Nanobody design against RecX from Solirubrobacterales

The helical site on regulatory protein RecX posed a problem of mixed chemistry. Its leucine, valine and tyrosine side chains lay among charged ones, so a binder had to cover a greasy surface while accommodating acids that are costly to strip of water. Computation, not measurement, supplied every structure here and every judgment of whether an edit strengthened, weakened or maintained binding.

The target sequence, possibly one domain of the protein: MRRTLGDKRVEPEIVEQVVEELLDGGYLDDARYALRFAEDRRRLDSWGSDRIERRLRALGVEGDRIAAAVAEQNSDDERAAALELLERRFPRLPETPQERDRALGMLVRKGYGLELAYDVLRRRAGVSELD

The starting nanobody: QVQLVESGGGLVQAEGSLRLSCLVSGDSFNFLAMGWYRQAPGKQREFVARIFFFGGTSYADSVRGRFTISKDNSKKTLYLQMGSLQPEDTAVYYCRLDYRDTYWGQGTQVTVSS

Numbering runs sequentially along each chain, not by an antibody scheme. Each candidate was made from the reference, the best design up to that point, and compared with it.

The first candidate, L32S in CDR1, was predicted to perform far worse than the reference. The binder's Leu32 had lain against the target's Leu104, Gly105 and Val108, whereas the serine version could not be placed with confidence. A short, polar side chain probably left this hydrophobic patch uncovered.

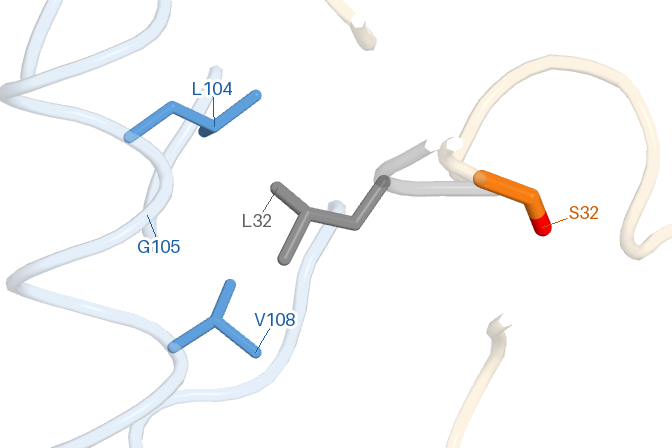
L32S overlaid on the earlier pose near target Leu104, Gly105 and Val108, with the old side chain gray, the new one orange and target residues blue. Throughout, dashed lines are the polar contacts of just the one model drawn; some don't hold up in repeat predictions, and the text doesn't count them.

G55P, in CDR2, made the binder much less sticky in the model. Gly55 had only grazed the target's Asp101, and with proline no reliable binding arrangement emerged. Proline restricts the backbone and lacks an amide hydrogen, either of which could have upset the loop.

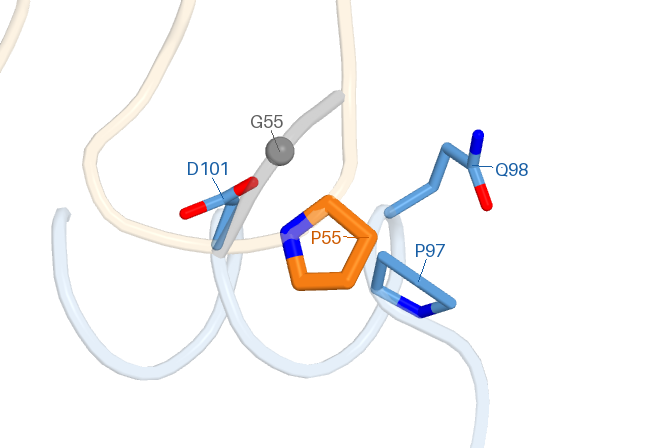
G55P overlaid on the earlier pose near target Pro97, Gln98 and Asp101.

Predicted binding by the D101E variant resembled that of the reference. This edit lengthened the binder's own Asp101, in CDR3, while keeping its charge. Neither acid touched the target consistently, which likely explains the indifference.

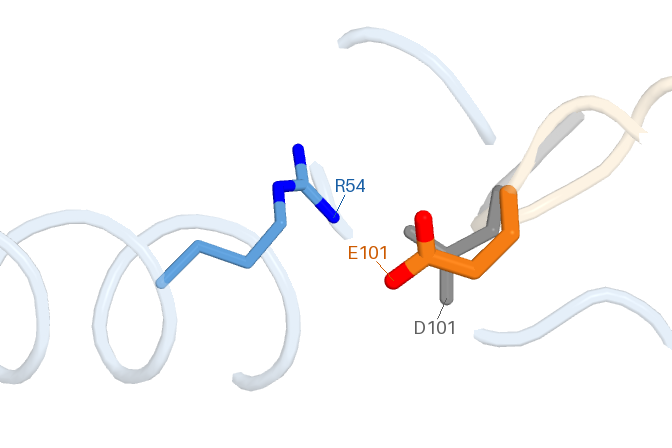
The binder's D101E edit with target Arg54.

Computed binding worsened sharply with Y99V. The CDR3 residue Tyr99 had rested on the target's Val108 and Leu114 and hydrogen-bonded to the backbone of Leu114. Valine, with neither the reach nor the hydroxyl, gave no dependable pose.

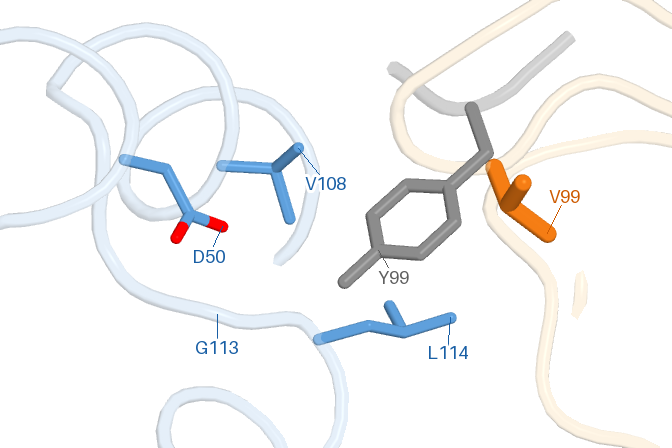
Y99V with target Asp50, Val108, Gly113 and Leu114.

The N30D form was predicted to perform better, and it became the reference. In CDR1, Asn30 had just brushed the target's Leu114 and Glu115, while aspartate settled against Leu114. However, the binder's Gly56 lost a backbone hydrogen bond to target Asp101, and the binder's Arg100 came near the similarly charged target Arg54. These mixed changes did not clearly explain the gain.

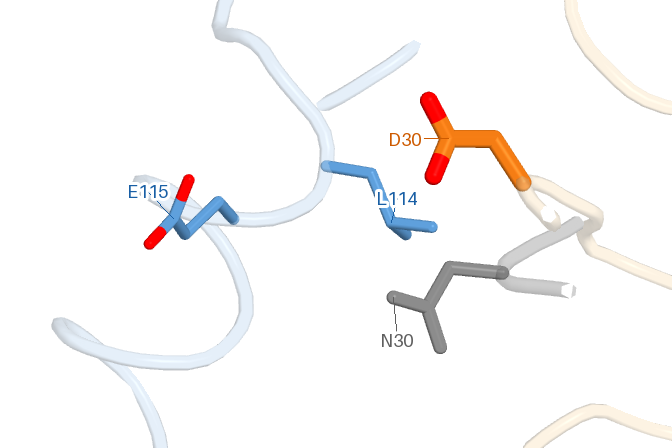
N30D with target Leu114 and Glu115.

G56S made the modelled binder much stickier and was carried forward with Asp30. The CDR2 glycine had been making only glancing contact with the target's Pro97 and Asp101. Serine lay against target Gln98 and hydrogen-bonded to Asp101 through both backbone and side chain. A small hydroxyl donor suits a carboxylate, and this pairing plausibly drove the gain. Elsewhere, the binder's Asp30 left Leu114, and its Arg100 was no longer close to target Arg54.

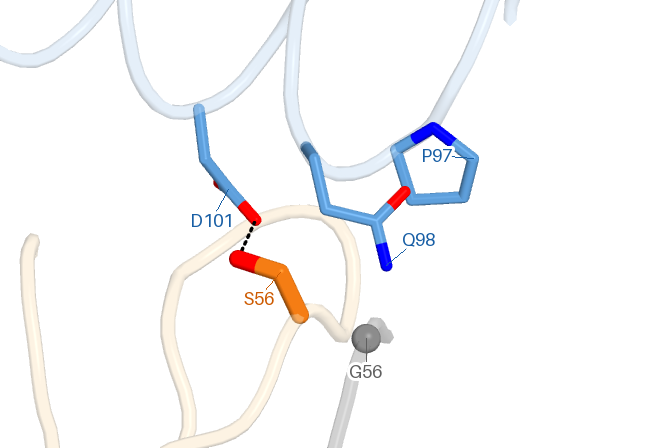
G56S with target Pro97, Gln98 and Asp101.

Expected binding by the F54W variant trailed far behind the reference. Phe54, in CDR2, had nestled among the target's Pro97, Arg100, Asp101, Leu104, Tyr118, Leu121 and Leu130, with a backbone hydrogen bond to Asp101. Tryptophan yielded no trustworthy complex, suggesting that this pocket had little room for a larger ring system.

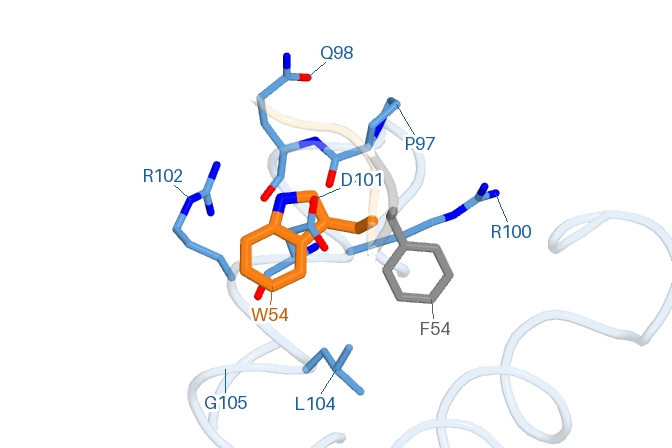
F54W overlaid on the earlier pose near target Pro97, Arg100, Asp101 and Leu104.

With F31L, predicted binding fell steeply. Both phenylalanine and leucine at this CDR1 position merely skimmed the target's Leu114, and the binder's Ser56 even gained packing against target Asp101. The contacts did not account for the loss, though the ring may have supported the loop's shape.

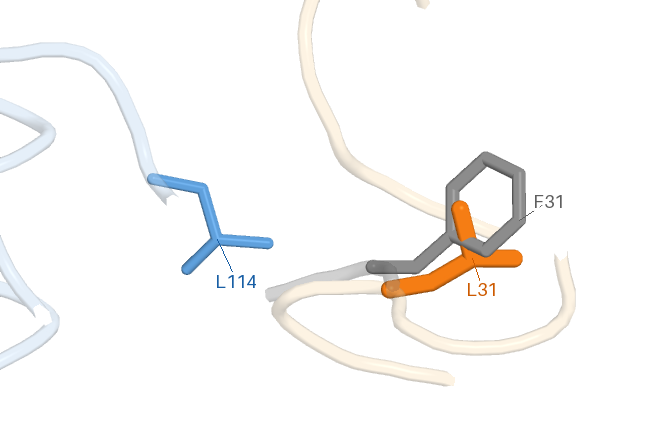
F31L with target Leu114.

The D30G form performed on a par with the reference in the calculations, so Asp30 stayed. The aspartate had been sitting near the target's Glu115, an unfavorable meeting of negative charges. Glycine removed that charge and scarcely reached Leu114, while the binder's Phe29 came to rest on target Leu114, Glu115 and Tyr118. These apparent benefits may have been offset by a more flexible loop.

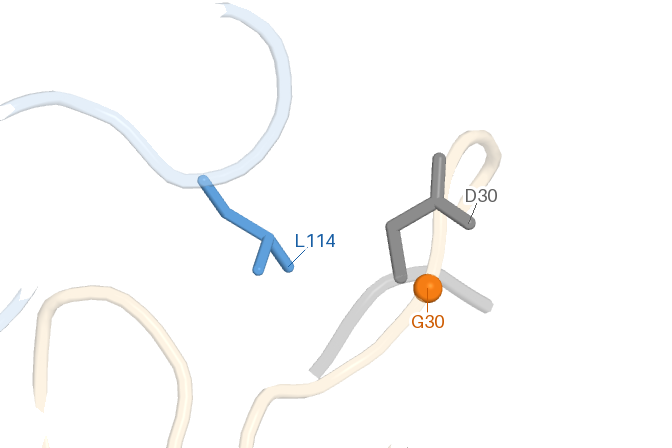
D30G with target Leu114.

S56E left the binder far less sticky in the prediction. Ser56 had touched the target's Gln98 and hydrogen-bonded to its Asp101, but the glutamate variant had no well-defined pose. Replacing a small donor with a longer, negatively charged group probably set one acid against another.

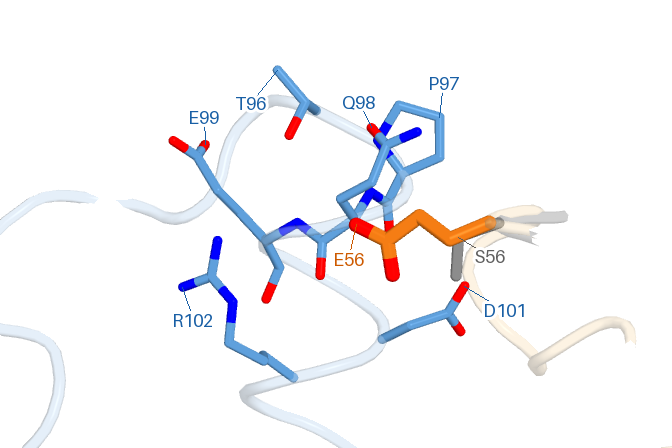
S56E overlaid on the earlier pose near target Gln98, Glu99 and Asp101.

Modelled binding by the F54N variant fell well short of the reference. The binder adopted a different pose, in which asparagine touched and hydrogen-bonded to target Asp101 but kept none of the phenylalanine's other contacts. A polar bond was apparently poor compensation for vacating the hydrophobic pocket.

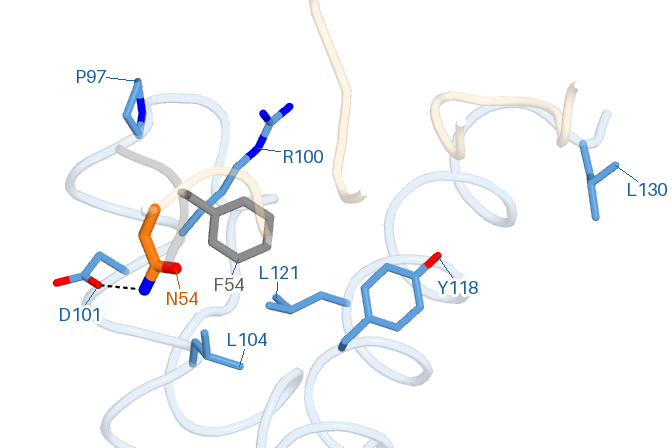
F54N with target Pro97, Asp101, Leu104, Tyr118 and Leu121.

Binding was computed to worsen greatly with Y99I. Where tyrosine had engaged the target's Val108 and Leu114, isoleucine made no lasting contact. The binder's Arg100 also lost its salt bridge to target Asp50 and approached the positive Arg54. As with valine, a branched aliphatic side chain seemed unable to do the ring's job.

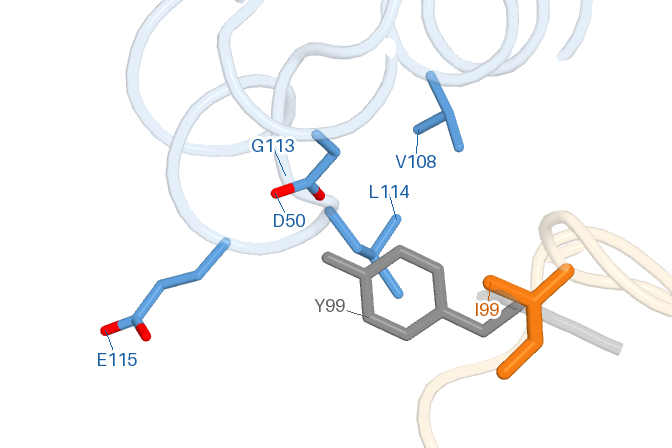
Y99I with target Asp50, Val108 and Leu114.

The Y99F form was predicted to perform worse than the reference, though the deficit was not as severe. Phenylalanine preserved the packing on target Val108 and Leu114 but lost the hydrogen bond to the Leu114 backbone. Since only the hydroxyl was removed, the comparison suggested that this group contributed in its own right, on top of the ring.

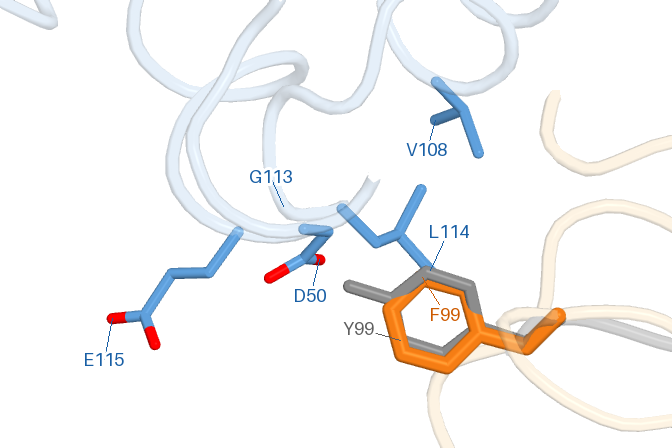
Y99F with target Val108, Gly113 and Leu114.

F54K was expected to make the binder much less sticky. Phenylalanine's extensive pocket contacts gave way to an uncertain pose. Although the target's Asp101 offered a possible partner, lysine would have brought a flexible, charged chain into mostly nonpolar surroundings beside target Arg100.

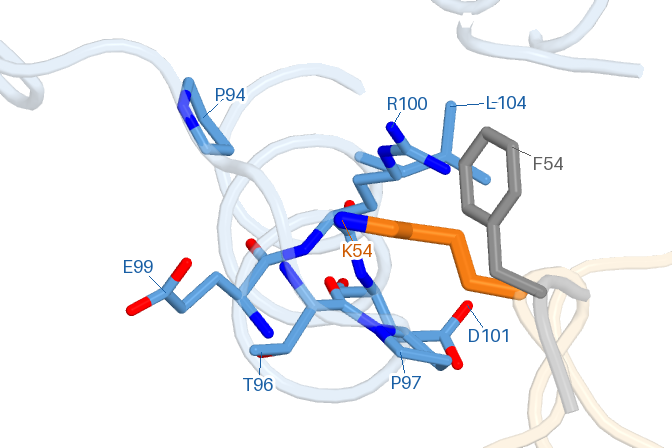
F54K overlaid on the earlier pose near target Pro97, Arg100, Asp101 and Leu104.

Predicted binding by the F53W variant lagged far behind the reference. Phe53, in CDR2, had covered the target's Leu104, Leu114 and Tyr118 and made a backbone hydrogen bond to Asp101. Tryptophan retained all of this except Leu114, but the pose shifted, separating the binder's Leu32 from target Val108 and its Phe54 from target Tyr118. The extra bulk seemed to pry neighboring contacts apart.

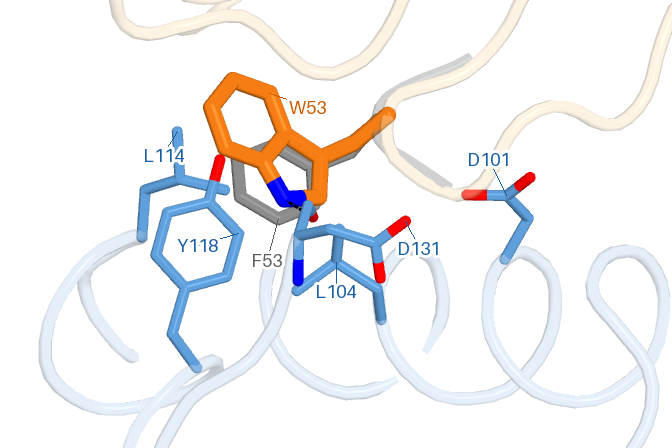
F53W with target Asp101, Leu104, Leu114 and Tyr118.

Computed binding also dropped heavily with F53V. Valine kept the backbone bond to target Asp101 and the contacts with Leu104 and Tyr118, but no longer reached Leu114. With both a larger and a smaller residue losing that contact, phenylalanine appeared to be the size that spanned this surface.

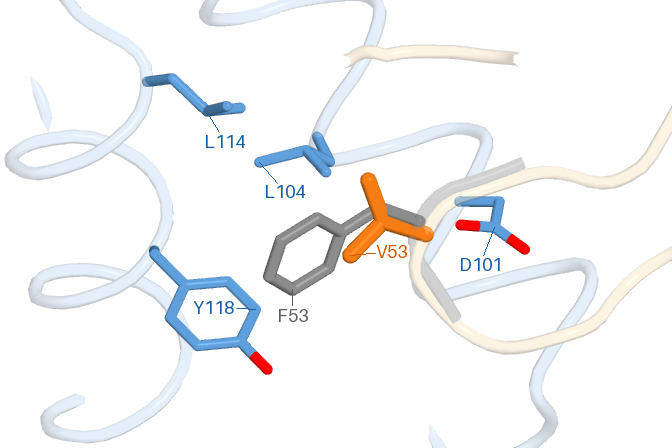
F53V with target Asp101, Leu104, Leu114 and Tyr118.

The D30W form was predicted to outperform the reference and replaced it. Instead of an acid near the target's Glu115, the binder now laid a broad ring across target Leu114, Glu115 and Tyr118. Removing the charge with glycine had brought no net benefit, so the added packing was the likelier source of the improvement.

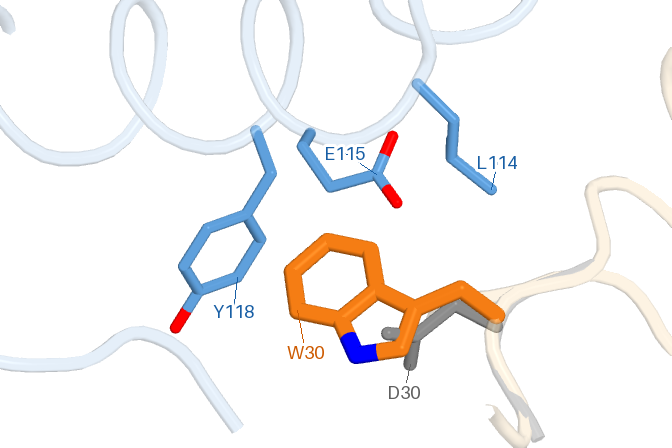
D30W with target Leu114, Glu115 and Tyr118.

S56N rendered the modelled binder far less sticky. Asparagine kept serine's contact with target Gln98 and the backbone hydrogen bond to Asp101, but lost the side-chain bond and the packing against that aspartate. Its amide can donate hydrogen bonds, yet it was presumably the wrong length or shape to do so here.

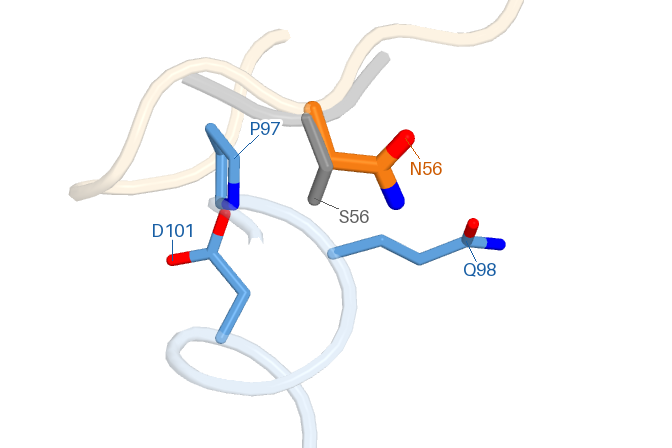
S56N with target Pro97, Gln98 and Asp101.

The best design overall differed from the start by N30W and G56S. It was predicted to bind far better than the starting nanobody, with a confidently modelled interface.

Its sequence: QVQLVESGGGLVQAEGSLRLSCLVSGDSFWFLAMGWYRQAPGKQREFVARIFFFGSTSYADSVRGRFTISKDNSKKTLYLQMGSLQPEDTAVYYCRLDYRDTYWGQGTQVTVSS

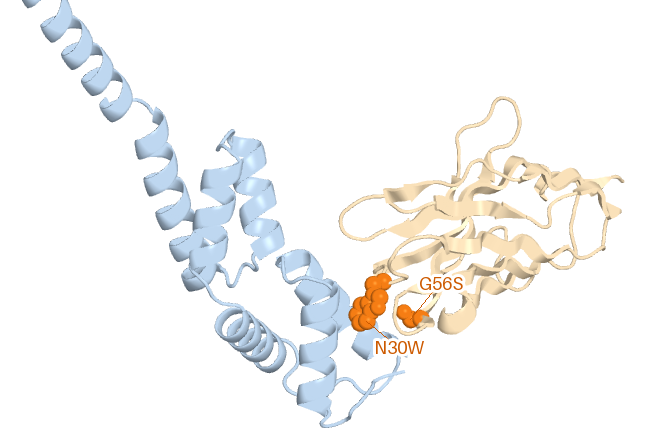
The final complex, with the target pale blue, the binder pale orange and side chains that differ from the start as orange spheres.

The predictions favored a closely fitted hydrophobic center. The binder's Leu32 covered the patch around target Leu104 and Val108, Phe53 spanned Leu104, Leu114 and Tyr118, and Phe54 filled the pocket between Pro97 and Leu121. Tyr99 did best with both its ring and its hydroxyl against target Leu114. Position 30 was the place that rewarded a large aromatic side chain.

Around that center, the models favored precise polar partners. In the final design, the backbone of binder residues 53 to 56 and the Ser56 hydroxyl hydrogen-bonded to target Asp101, while the binder's Arg100 formed a salt bridge with target Asp50. The predictions argued against polar replacements at 32 or 54, tryptophan at 53 or 54, valine at 53, aliphatic residues at 99, proline at 55, and glutamate or asparagine at 56. They also favored keeping Phe31, even though it hardly met the target.